Side-chain swaps in a minibinder against SixA

The target is the phosphohistidine phosphatase SixA: MELFLVQHAESKPKEQDPERSLTHAGVSAARQMSDWAANAGVQISQIRHSGKLRAAQTASIMAEGLAPEHGVQATQGINPLDDPTPLAEELRSQRESLMLVGHLPFLSRLAGKLLAGDPERSAVNFENAGIVCLRRTEREWSLSWAMVPRLLNSGESVL

The starting binder, 64 residues long: MSVEELKEIAERLLKNNGIKYEEVISETFEGLEIFIFPTKNYYSLVVFENGKIVAYVPFRFLKK

This is the structural model for those sequences.
């Protein structure tokens, strides 16, 4: 079972857009990541998001490349300041691979809870539209891979 | 963290995932500490910023 954690793509500040929709750069980065993940053979059954516009837009773009069998759904309990513990417990029995599109600090705290048993101990930095893949074998979570748009865009400098 | 400490973390990550490599190449680029782990036909990548992992790409996603 693989869990994919995605911080929503770059969004407009509230002063520019009260709904904080994605910027053009945010849409572009999310499309690059969606295409990369599809080409890398990522398969997921569903994408869940917080219901905030920026997360929903990011989830929709990810679905374009990944075509999850059970689609995209808004869910409760993954807002920026929500407690990760209930979801961490639910994920112990999750069988199908799942993508969550959400926010910091929630995603960082969820990763810390799963990987280290401590939501305050995260070894991974999230970036907008970046993807962190966690794998559960039996009852143990591990970091499987992580990719960020910045490394895709710097092919002339890094890769 | 020092480059050597980050290298040890990166090597442990690859070992824990059963990923083999022939050598380690380290580079610094724009505040990133980059570790490249080549094999004959592939390589793995671990990238840090401020002592935390920003990217980790096992060899199965990268080809030379």
């Amino acid at each position: 079972m693989e869990l994919f954690l995605v911080q929503h793509a770059e969004s407009k500040p509230k002063e520019q857009d009260p709904e904080r929709s994605l910027t053009h750069a945010g849409v572009s980065a999310a499309r690059q990541m969606s295409d990369w993940a599809a080409n890398a053979g990522v398969q997921i059954s569903q994408i869940r998001h917080s219901g905030k516009l920026r997360a929903a837009q990011t989830a929709s773009i990810m679905a374009e490349g990944l075509a999850p069998e059970h689609g995209v759904q808004a869910t409760q309990g993954i807002n920026p300041l929500d407690d990760p513990t209930p979801l961490a417990e639910e994920l112990r029995s999750q069988r199908e691979s799942l993508m969550l599109v959400g926010h910091l600090p929630f995603l960082s705290r969820l990763a810390g809870k799963l990987l280290a048993g401590d939501p305050e101990r995260s070894a991974v930095n999230f970036e907008n539209a970046g993807i962190v893949c966690l794998r559960r074998t039996e009852r143990e979570w591990s970091l499987s891979w992580a990719m960020v748009p910045r490394l895709l865009n710097s092919g002339e400098s890094v890769l | 963290m020092s480059v050597e400490e980050l290298k040890e973390i990166a090597e442990r990550l690859l070992k824990n995932n059963g990923i083999k490599y022939e050598e380690v190449i380290s580079e610094t680029f724009e505040g990133l500490e980059i570790f490249i782990f080549p094999t004959k036909n592939y390589y793995s990548l671990v990238v840090f910023e401020n002592g935390k992992i920003v990217a980790y790409v096992p060899f199965r996603f990268l080809k030379k």

The site on the target includes a strand running from Leu143 to Met147, a loop around Ala123 to Glu127, a helical turn with Arg150 and Leu151, and the tail ending at Leu159. Trp36, Ala40 and Arg135 of the target also belong to it. Every structure and every change in binding here comes from computation, with nothing measured at the bench. Each design is compared with the reference, the best design up to that point, which is initially the starting binder.

What does Y56N, in the binder's fourth strand, do to predicted binding?

Result: a large predicted loss. Tyr56 lies against the target's Leu143, Ser144 and Trp145, and its backbone hydrogen-bonds to that of Ala146. With asparagine, the binder cannot be placed reliably on the target. A small polar amide is probably a poor substitute for a ring on this largely nonpolar surface. Tyr56 stays.

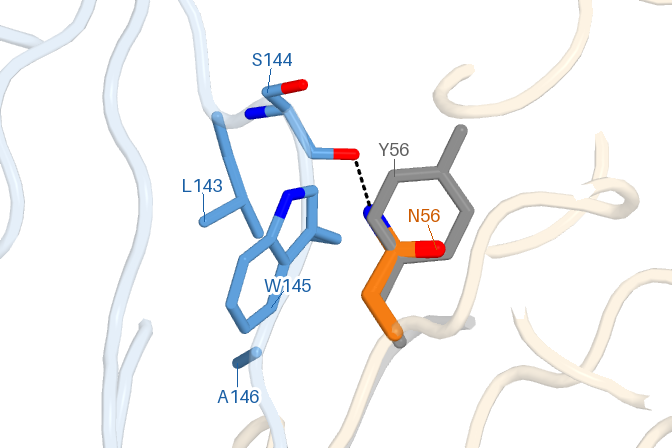
Y56N beside target Leu143, Ser144, Trp145 and Ala146, with the old side chain gray, the new one orange and target residues blue. These views use one predicted model apiece and draw its polar contacts as dashes; the discussion ignores those that don't recur across predictions.

How does the binder fare with F61Q, in the loop after that strand?

Result: predicted binding is about the same. Phe61 rests on the target's Ala40 and Trp145, whereas glutamine finds no lasting partner. Elsewhere, binder Val57 leaves target Met147 and binder Leu32 meets target Arg150. The ring seems dispensable, or the new contact may compensate. The reference is unchanged.

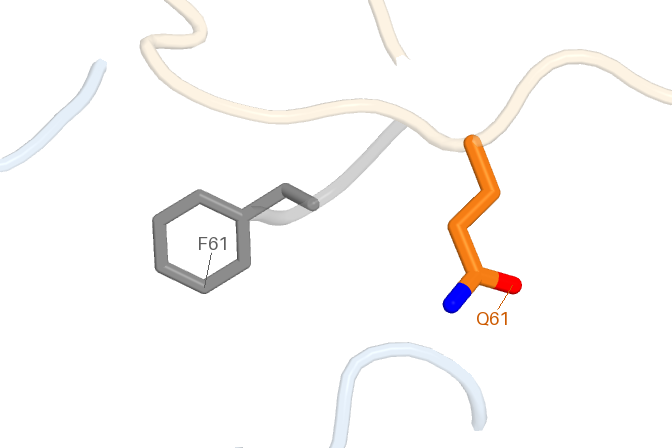
F61Q, with the old binder superposed on the new pose and no target residue near enough to draw.

What follows from F29Q, in the first strand?

Result: no appreciable change in predicted binding. Phe29 touches Val158 in the target's tail, and glutamine gives up that contact without making another. This suggests that the contact contributes little. The swap is not kept.

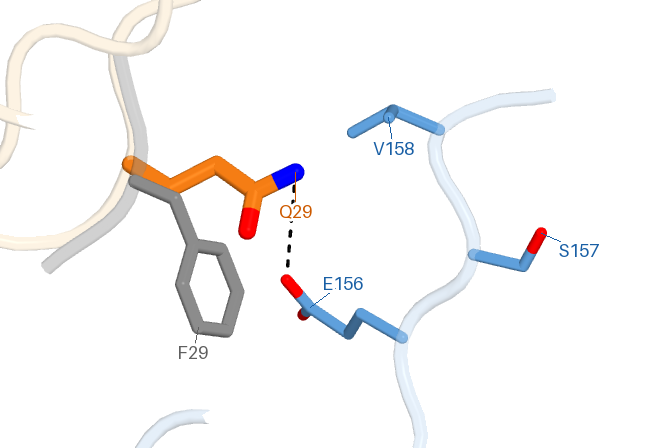
F29Q near target Glu156, Ser157 and Val158.

What about F29Y at the same position?

Result: the prediction stays level. Tyrosine trades the contact with target Val158 for a faint brush against Ser154. Binder position 29 appears to accept polar and aromatic side chains alike, and Phe29 remains.

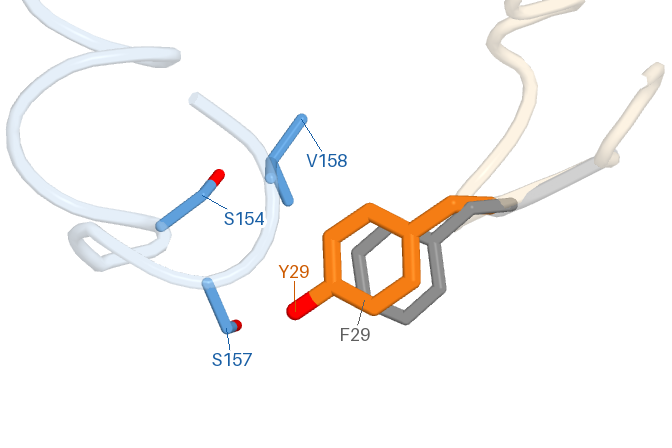
F29Y near target Ser154, Ser157 and Val158.

How does I36R, in the second strand, compare?

Result: a predicted gain. Ile36 has no consistent contact with the target, but arginine hydrogen-bonds to the backbone of target Val158. Binder Ala55 also comes to rest on target Leu151. Arginine is long and tipped with hydrogen-bond donors, so it plausibly reaches and steadies a part of the tail that isoleucine cannot. This design becomes the reference.

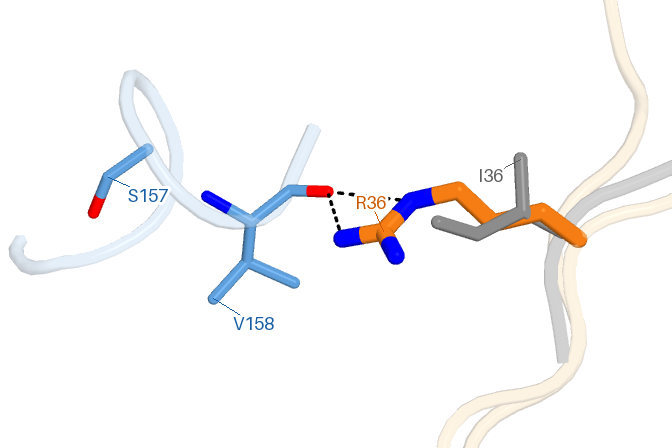
I36R with target Ser157 and Val158.

What happens when R36V is applied to the new reference?

Result: predicted binding falls sharply. Valine loses the hydrogen bond to target Val158 and makes no stable contact of its own. Three other links disappear: binder Phe29 with target Val158, binder Tyr43 with the backbone of target Leu159, and binder Ala55 with target Leu151. The arginine may therefore support a wider arrangement around the tail. Arg36 is retained.

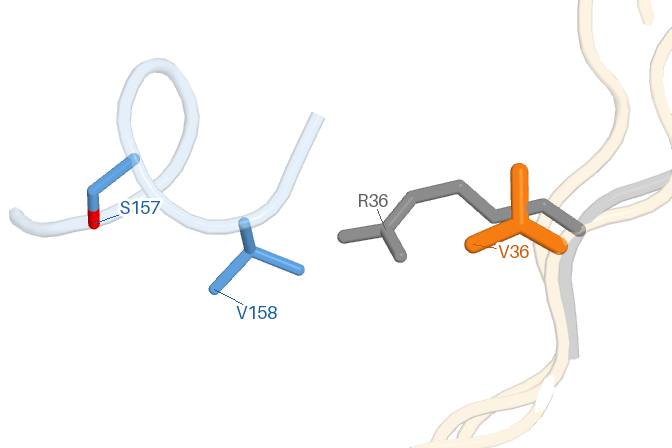
R36V with target Ser157 and Val158.

What does F29Y do with binder Arg36 in place?

Result: neither a gain nor a loss is predicted. This time tyrosine keeps phenylalanine's contact with target Val158 and also touches Ser157. An added contact need not mean a better design, and the reference keeps Phe29.

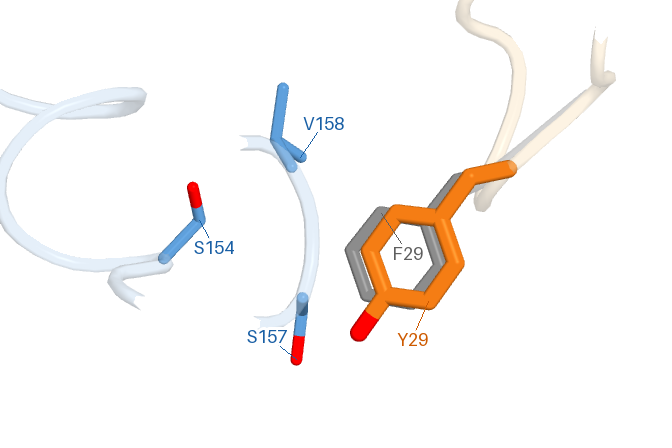
F29Y in the Arg36 binder, near target Ser154, Ser157 and Val158.

What is the effect of I53V, in the fourth strand?

Result: essentially none on predicted binding. Both residues form backbone hydrogen bonds with the target's Ala123 and Asn125, and both touch Leu143. Valine is one carbon smaller but similarly branched and suited to strands, which probably explains the tolerance. Ile53 stays.

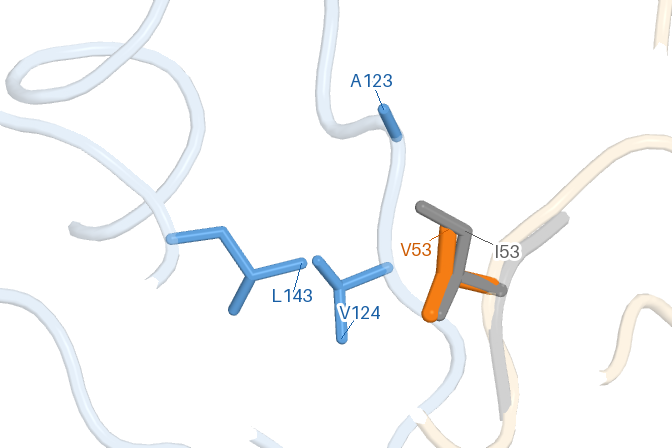
I53V with target Ala123, Val124 and Leu143.

How does R36W turn out?

Result: a predicted loss. Tryptophan leans on target Val158 but lacks arginine's hydrogen bond to its backbone. Binder Ala55 loses target Leu151, while binder Leu32 gains a contact with target Arg150. Taken with isoleucine and valine, this suggests that the position benefits from a far-reaching polar tip more than from nonpolar bulk. Arg36 remains.

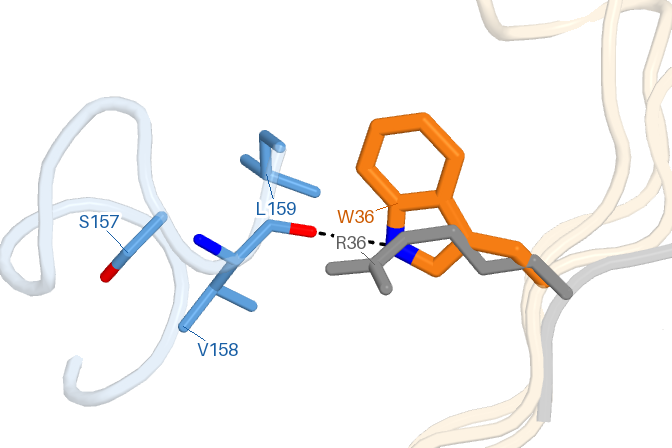
R36W with target Ser157, Val158 and Leu159.

Where does V47D, in the third strand, leave the design?

Result: the predicted loss is large. Val47 sits against the target's Leu151, and with aspartate no dependable bound arrangement emerges. Placing a charge against leucine would cost it its surrounding water. Aspartate also favors strands less than valine does, so the binder's own fold may suffer. The swap is dropped.

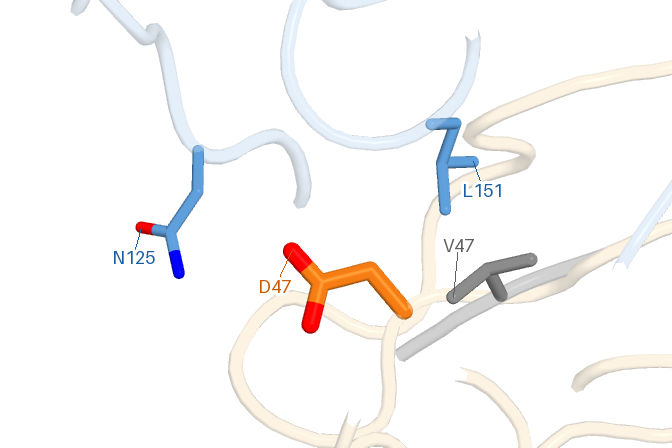
V47D, superposed on the earlier design's pose, with target Asn125 and Leu151.

What comes of F59L, in the loop following the fourth strand?

Result: predicted binding holds steady. Neither phenylalanine nor leucine makes a persistent contact with the target, so there is apparently little at the interface to disturb. The reference keeps Phe59.

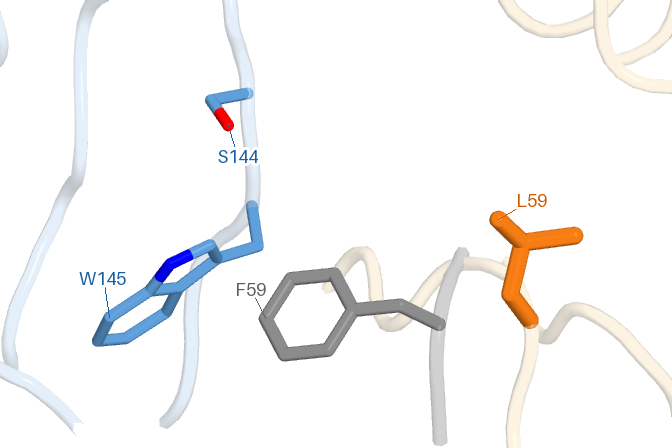
F59L near target Ser144 and Trp145.

How does Y43E, in the third strand, measure up?

Result: it brings a predicted loss. Tyr43 hydrogen-bonds to the backbone of target Leu159, while glutamate has no regular partner. Binder Ala55 again parts from target Leu151. Leu159 ends the chain shown, so its terminal carboxylate may repel a glutamate, although the contacts do not establish this. Tyr43 is kept.

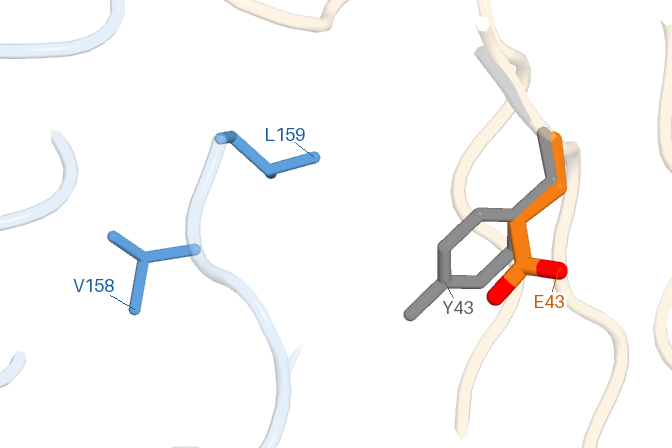
Y43E near target Val158 and Leu159.

What does Y56S do in the fourth strand?

Result: a loss is predicted. Serine preserves the backbone hydrogen bond to target Ala146 but gives up tyrosine's contacts with Leu143, Ser144 and Trp145. A hydrogen bond from binder Asn17 to target Arg135, also seen in the starting design, returns without making up the difference. As with asparagine, the missing ring is the likely cause. The reference is unchanged.

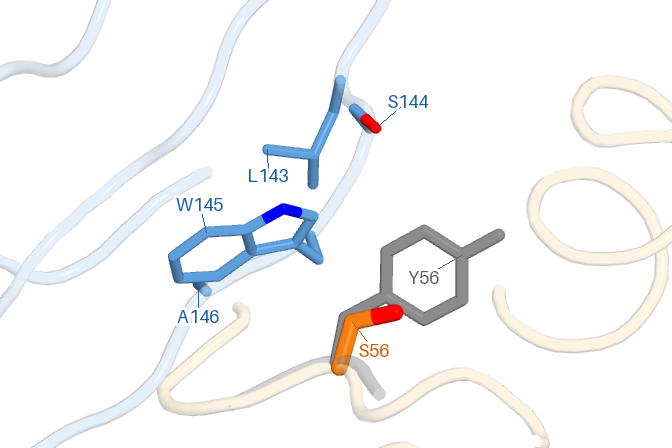
Y56S with target Leu143, Ser144, Trp145 and Ala146.

What happens with the charge reversal K52E, also in the fourth strand?

Result: predicted binding weakens. Lys52 hydrogen-bonds to the backbone of target Ser122 and lies along Ala123 and Asn125. Glutamate still makes a hydrogen bond to Ser122 but loses the other contacts. Lysine's longer hydrocarbon stem probably fits this loop better, though the effects of shape and charge cannot be separated here. Lys52 stays.

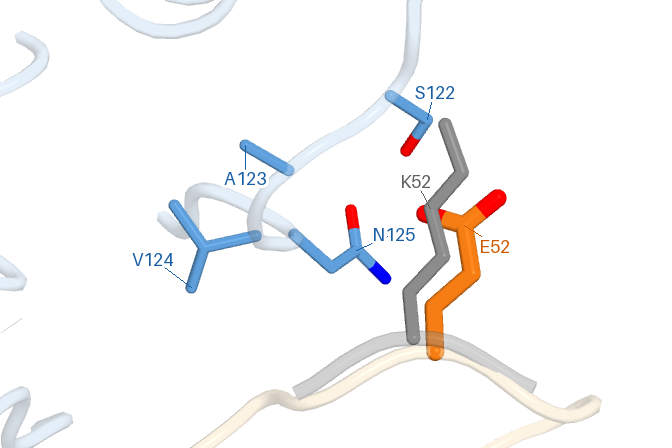
K52E with target Ser122, Ala123, Val124 and Asn125.

How does V54L, two residues along, compare?

Result: the swap gives a predicted gain. In the reference, Val54 only grazes the target's Asn125, Glu127, Ala146, Val148 and Arg150. Leucine reaches farther and settles against Val148, plausibly filling space that valine leaves open. Binder Lys52 adds a contact with target Val124, and binder Glu49 is no longer close to the similarly charged target Glu127.

The gain comes even though binder Arg60 approaches the positive target Arg135 and binder Tyr43 loses its hydrogen bond to target Leu159, so that bond seems not to be essential. This design, carrying I36R+V54L, becomes the reference.

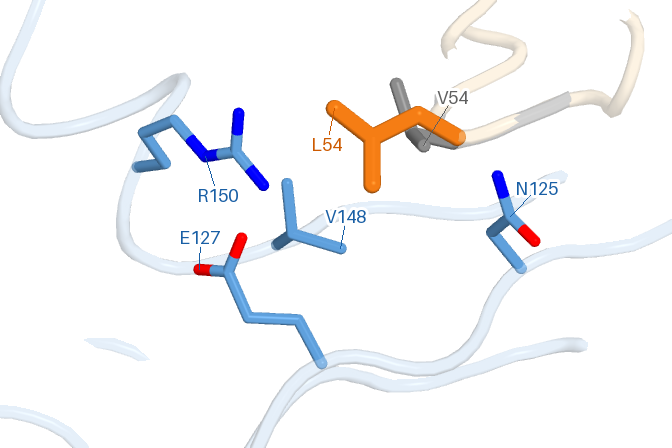
V54L with target Asn125, Glu127, Val148 and Arg150.

What is the outcome of Y56F?

Result: a gain in predicted binding. Phenylalanine keeps tyrosine's contacts with target Leu143, Ser144 and Trp145, along with the backbone hydrogen bond to Ala146. Binder Arg60 is also no longer near target Arg135. Relief of that repulsion may help, as may removing a hydroxyl from a nonpolar patch, but the unchanged contacts at position 56 do not settle the cause. The swap is kept.

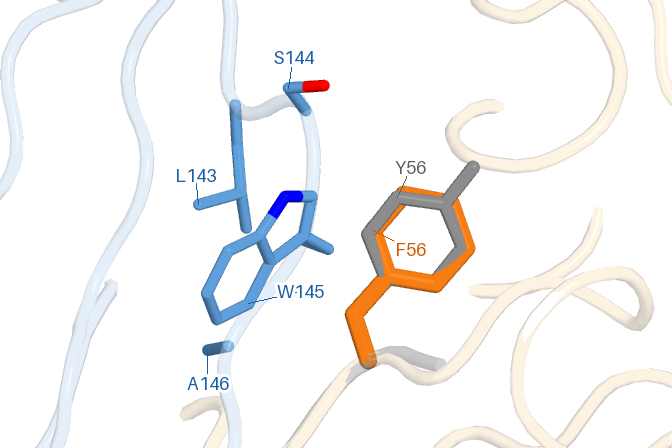
Y56F with target Leu143, Ser144, Trp145 and Ala146.

The best design overall carries I36R+V54L+Y56F. It shows a large predicted gain over the starting binder, and its interface is modelled with confidence.

Its sequence is: MSVEELKEIAERLLKNNGIKYEEVISETFEGLEIFRFPTKNYYSLVVFENGKILAFVPFRFLKK

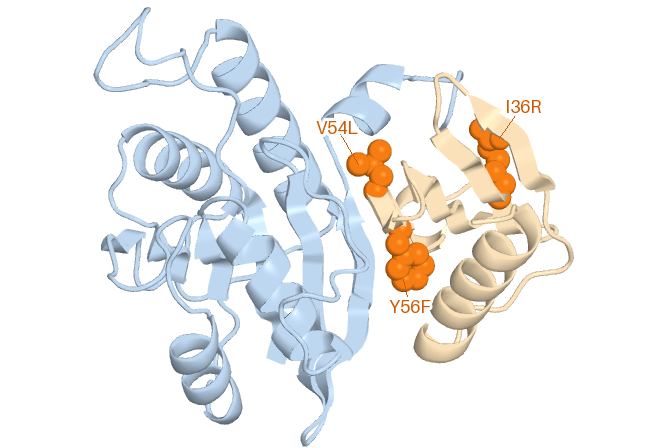
The final complex, with the target pale blue, the binder pale orange and the side chains that differ from the start as orange spheres.

For this target, the predictions favor a binder strand that forms backbone hydrogen bonds with the target's Ala123, Asn125 and Ala146, supported by well-fitted nonpolar side chains. Binder position 56 does best with an aromatic ring over target Leu143 to Trp145, with phenylalanine ahead of tyrosine. Leucine suits binder position 54 against target Val148, and valine suits binder position 47 against target Leu151.

The favored polar side chains are arginine at binder position 36, reaching the backbone of target Val158, and lysine at binder position 52, along the target's Ser122 loop. Binder Glu49 also forms a salt bridge with target Arg150, though no swap tests it. Binder positions 29, 53, 59 and 61 tolerate the replacements tried. The predictions argue against small polar residues at binder position 56, nonpolar replacements for Arg36, and acidic side chains at binder positions 43, 47 and 52.